A minibinder against the DUF302 domain-containing protein of Cedecea neteri

Target sequence: MHIYNVKTLSVSHATVIISVAYDDFTHHFESLTGQFDEARIRSVSTEDIAGEIAKMEGEEGFMIFGKQKHGALFPVSEERKKACRYYIGNPLILSSMNQYDIRAGLSAPLTVLMYEVDKSALAVEFDLPTSIFGSYNVPEITVVGEVLHARLLRLIDKTTKQVKQSRSSKTMH

Starting binder sequence: WDYERVFGSGNAQASLDLLQEMIDSDRVDGKDKEVIAAMRRQLVKVAATGDKARLRSFLRFAIKRLRLIFNR

The site was a helical surface of the Cedecea neteri DUF302 domain-containing protein. Target residues P139, V143, V144 and V147 formed a nonpolar patch, with Y100, T142 and the charged E140, E146, R151 and R154 around it. All structures and binding outcomes described here were computed, not measured.

The 72-residue binder met this surface with its third and fourth helices. Binder V35, A38, M39, Q42, V46, F58 and F61 lay against the patch and its edges, while binder K31, E34, R41 and R54 formed salt bridges with target E60, R154, E146 and E140, respectively. Each mutant was made from the best design so far, called the incumbent, and compared with it. Substitutions always refer to the binder.

Versus the incumbent, R41Y was predicted to bind far worse. Binder R41, on helix 3, had formed a salt bridge with target E146, whereas the tyrosine found no lasting partner. A neutral ring cannot supply the same charge pairing, which probably accounted for the loss.

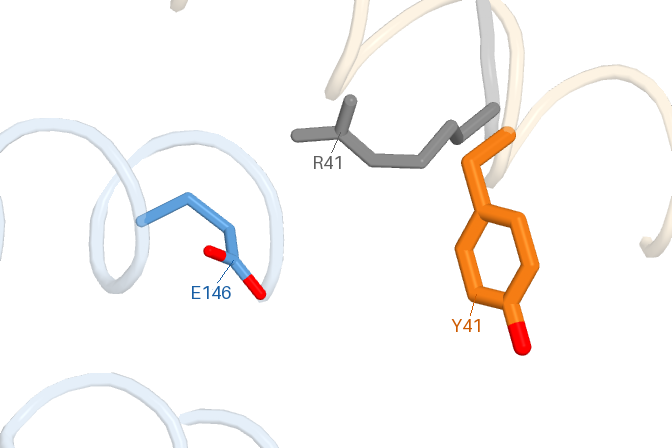
R41Y beside target E146, with the old side chain in gray, the new one in orange and the target's residues in blue. In every panel, a dashed line is a polar contact in that particular model; a bond that most other predictions lack is treated as absent in the text.

F61R left the design a far weaker binder in the prediction. Binder F61, on helix 4, had rested against target Y100, E140, V143 and V144, and with arginine there the binder could not be placed reliably. Burying a charge against valines is costly, and the nearby glutamate apparently did not compensate.

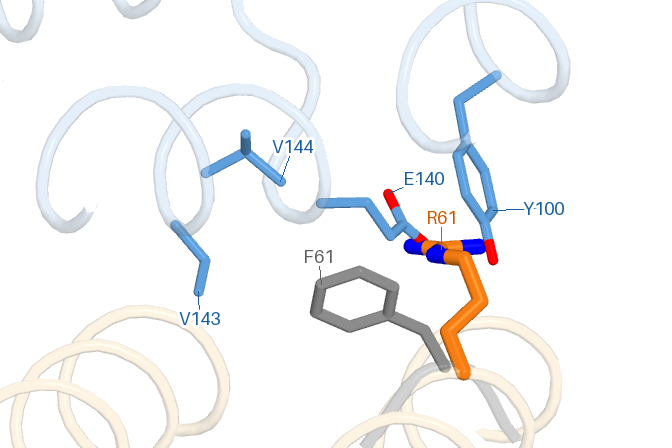
F61R laid onto the incumbent's pose, with target Y100, E140, V143 and V144.

When K31H/Q42R/R54N was introduced, the modelled binding became much looser. Binder K31 and R54 had paired with target E60 and E140, and binder Q42 had lain against target P139, T142 and V143. The mutant had no dependable binding position. Either the removal of salt bridges or a new charge over the patch could have been responsible.

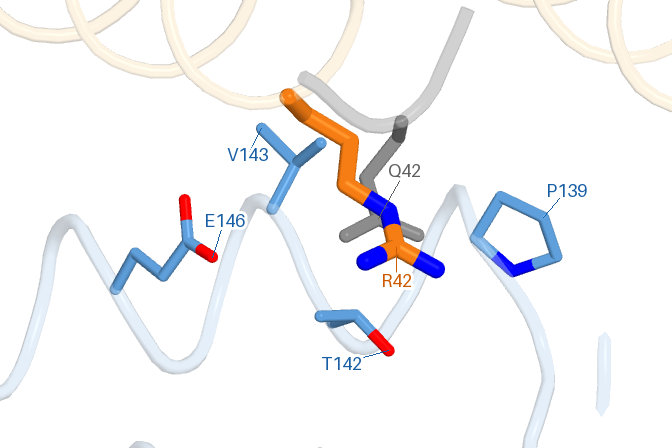
Q42R with target P139, T142, V143 and E146.

With F61H in place, the binder fell far short of the incumbent in predicted binding. No convincing arrangement replaced the one in which binder F61 met target Y100, E140, V143 and V144. Histidine keeps a flat ring but is smaller and more polar, suggesting that ring shape alone was insufficient here.

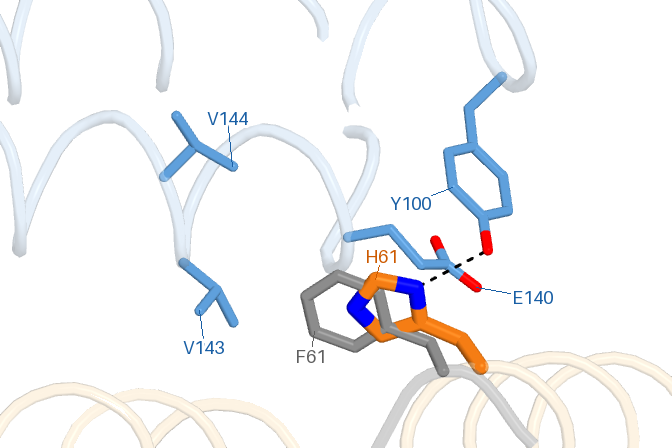
F61H with target Y100, E140, V143 and V144.

Compared with the incumbent, F61M was computed to bind far worse. The methionine touched target P139 and E140, giving up the phenylalanine's contacts with target Y100, V143 and V144. The binder shifted: its K31 left target E60 and R154, and its E34 moved against target V147 and R151 and near the like-charged target E60. A flexible nonpolar chain seemed a poor replacement for the broad phenyl ring.

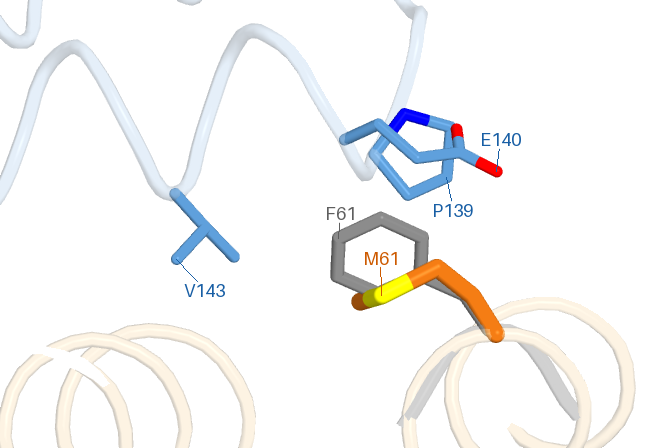
F61M with target P139, E140 and V143, the old binder laid onto the new pose.

F58H made the design a much weaker predicted binder. Binder F58, on helix 4, had covered target P139, E140 and V143, but histidine reached only P139. The binder again moved, with its K31 losing target E60, its E34 pairing with target R151 and its R41 hydrogen bonding to the backbone of target E146. These polar contacts apparently did not repay the lost nonpolar cover.

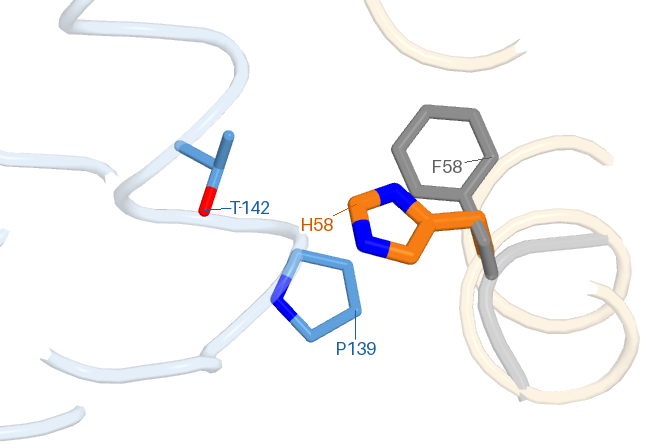
F58H with target P139 and T142, the old binder laid onto the new pose.

Introducing M39E/F58R/K64Y gave far looser computed binding. Binder M39 and F58 had both contacted target V143, while binder K64 had only grazed target Q99 and Y100. No trustworthy complex emerged. Placing charges over the nonpolar patch was a plausible cause, although the effects of the substitutions could not be separated.

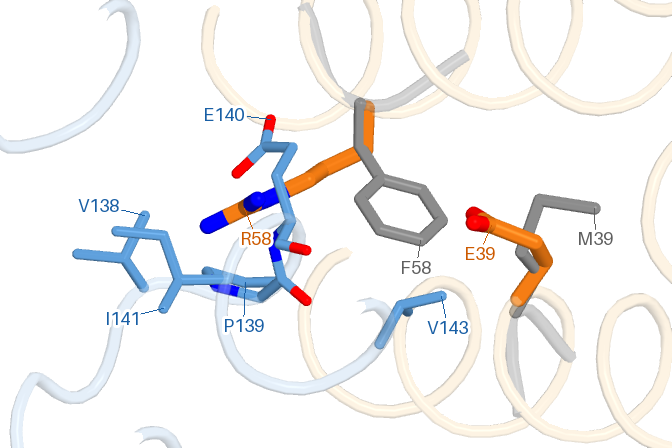
F58R and M39E laid onto the incumbent's pose, with target P139, E140, V143 and neighbours.

Carrying Q42D, the binder was predicted to underperform the incumbent by a wide margin. Binder Q42, on helix 3, had stretched across target P139, T142 and V143, and the mutant's placement was uncertain. Aspartate is shorter and charged, so it probably covered that surface poorly while bringing an acid toward target E146.

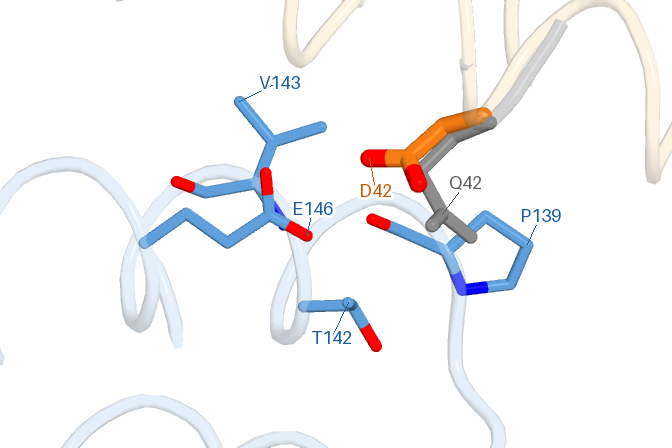
Q42D laid onto the incumbent's pose, with target P139, T142, V143 and E146.

Against the incumbent, A38T was expected to bind far worse. The methyl group of binder A38, on helix 3, had sat against target E146, and threonine left the binder without a well-defined position. Its branched side chain may have crowded this close approach, and it also favors a helix less than alanine does.

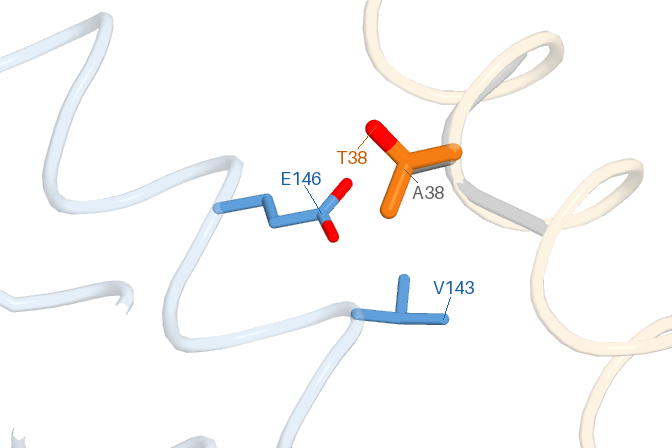
A38T laid onto the incumbent's pose, with target V143 and E146.

M39S/R41Y/S57F left a far weaker binder in the model. Binder M39 had contacted target V143, binder R41 had paired with target E146, and binder S57 had just brushed target E140. The mutant could not be positioned with confidence. R41Y had been very damaging alone, so the result said little about the other substitutions.

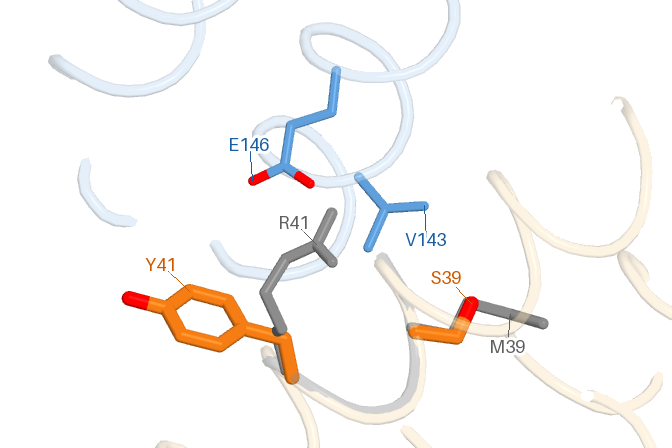
R41Y and M39S laid onto the incumbent's pose, with target V143 and E146.

When K31Q was introduced, predicted binding held about steady. Binder K31, on helix 3, had paired with target E60 but also sat near the positive target R154 and K158. Glutamine kept the contact with R154 while shedding both attraction and repulsion, which may have cancelled out. The starting design remained the incumbent.

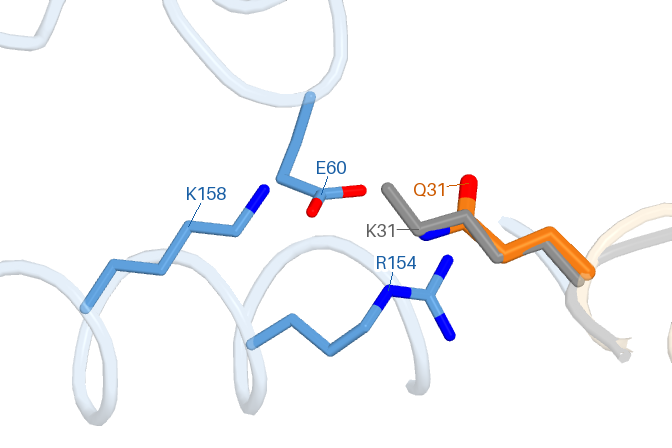
K31Q with target E60, R154 and K158.

With M39W in place, the binder trailed far behind the incumbent in computed binding. Binder M39, on helix 3, had leaned on target V143, and the tryptophan mutant yielded no reliable complex. The large, rigid indole was probably too bulky for the space.

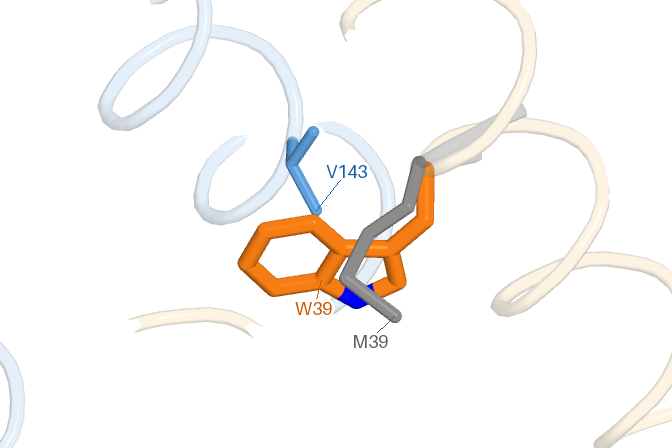
M39W with target V143.

Versus the incumbent, M39V was predicted to bind better. Valine touched target V143 just as methionine had, so the contacts alone did not explain the gain. A compact nonpolar side chain may have fitted more easily, consistent with the tryptophan result. M39V was carried forward.

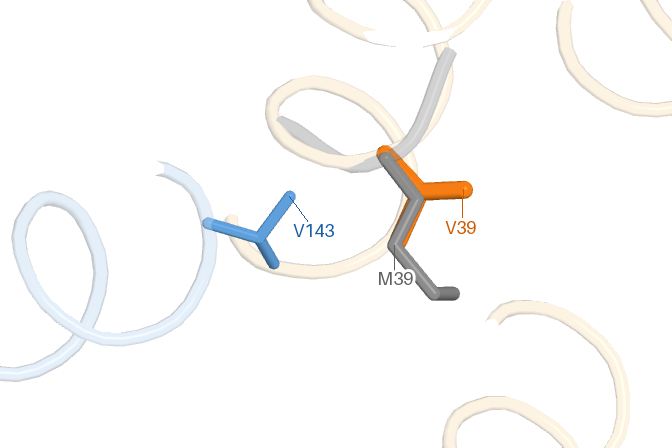
M39V with target V143.

E34A/Q42D/F61Y left the design a much weaker binder by prediction. Binder E34 had paired with target R154, binder Q42 had covered target P139, T142 and V143, and binder F61 had met target Y100, E140 and V143. How the mutant would sit was unresolved. Q42D had already been harmful alone, so neither E34A nor F61Y could be judged separately.

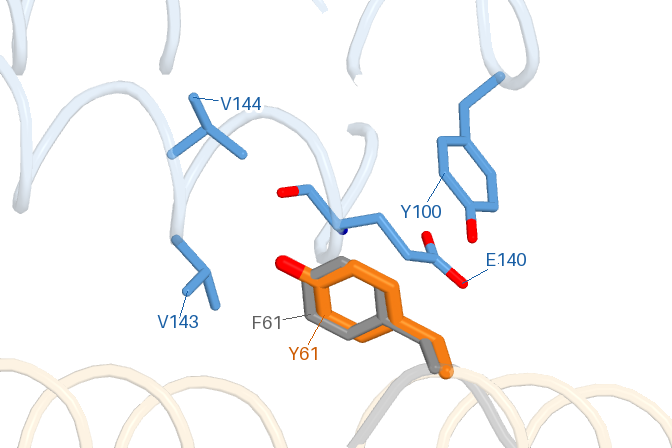
F61Y laid onto the incumbent's pose, with target Y100, E140, V143 and V144.

Introducing R65M produced tighter modelled binding. Binder R65, on helix 4, had made no persistent contact, whereas methionine reached target V143 and probably extended the nonpolar interface. Elsewhere, binder D29 replaced binder E34 as a salt-bridge partner of target R154, binder K31 settled against target A150 and L153, and binder A38 and F58 lost touch with target V143. R65M joined M39V in the incumbent.

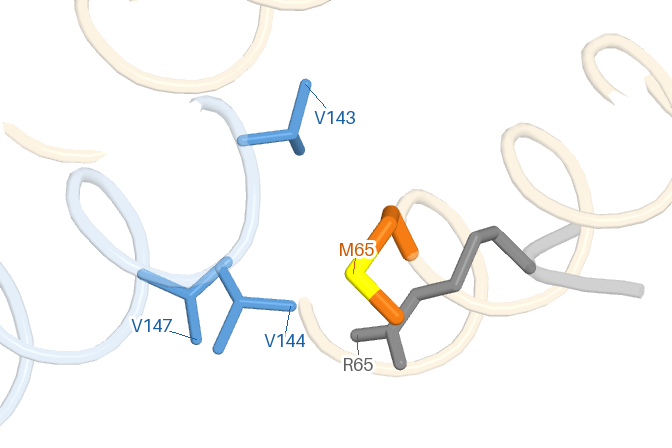
R65M with target V143, V144 and V147.

With V39M/Q42M/A62L in place, the binder was predicted to outperform the incumbent. Binder position 39 returned to methionine and stayed on target V143. Binder M42 kept the glutamine's contacts with target P139, T142 and V143, and binder L62, on helix 4, lightly touched target V143 where alanine had made no stable contact. Binder F61 gained contact with target Y100, and the backbone of binder L68 gained a hydrogen bond to target R151. A nonpolar chain at position 42 may have suited the patch better than an amide, but no mutant isolated that effect. All three substitutions were carried forward.

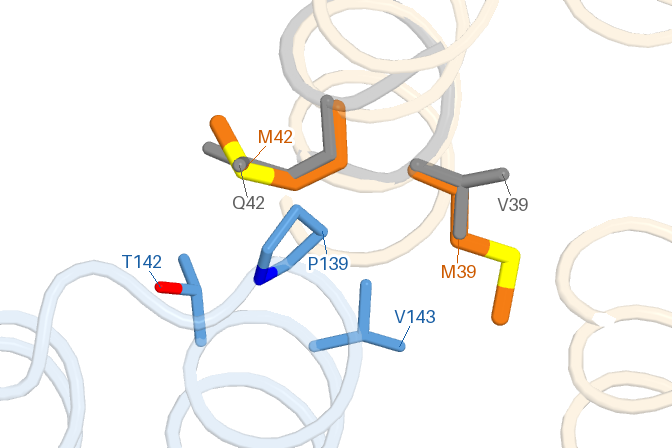
Q42M and V39M with target P139, T142 and V143.

Relative to the incumbent, A38L was computed to bind worse. Leucine kept the alanine's contact with target E146 and added target T142, but binder E34 now lay near the like-charged E146. As with threonine, extra bulk seemed to disturb a close fit, and the substitution was not kept.

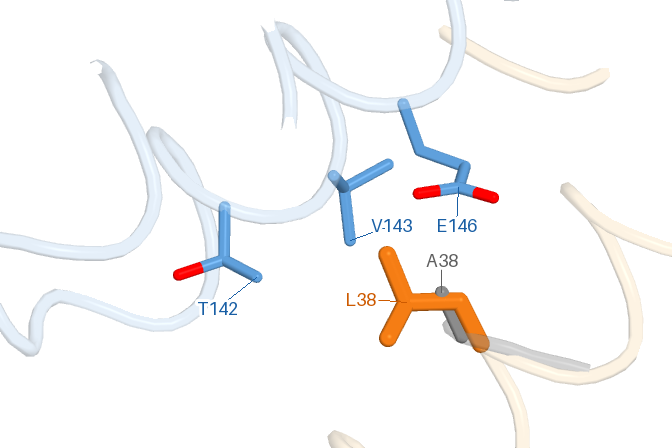
A38L with target T142, V143 and E146.

The best design overall differed from the start by Q42M/A62L/R65M. It was predicted to bind far better than the starting binder, and its interface was modelled with confidence.

Final binder sequence: WDYERVFGSGNAQASLDLLQEMIDSDRVDGKDKEVIAAMRRMLVKVAATGDKARLRSFLRFLIKMLRLIFNR

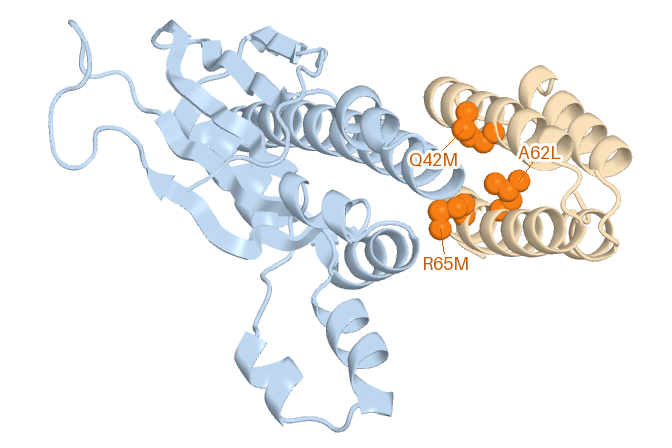
The final complex, with the target in pale blue, the binder in pale orange and the side chains that differ from the start as orange spheres.

Taken together, the predictions favored nonpolar cover over target V143 and the neighbouring P139, V144 and V147. On binder helix 4, that meant phenylalanine at positions 58 and 61 and methionine at 65. On helix 3, it meant alanine at 38, a moderately sized nonpolar residue such as valine or methionine at 39, and a long, uncharged side chain at 42. Binder V35 and V46 completed the cover but were never varied.

Around the patch, the favored design paired binder R54 with target E140, and binder D29 and D32 with target R154. Binder position 31 tolerated glutamine, while arginine was strongly preferred to tyrosine at 41, although its salt bridge did not persist in the final interface. The predictions argued against charges over the nonpolar patch, histidine in place of either interface phenylalanine, methionine at binder position 61, tryptophan at 39 and added bulk at 38.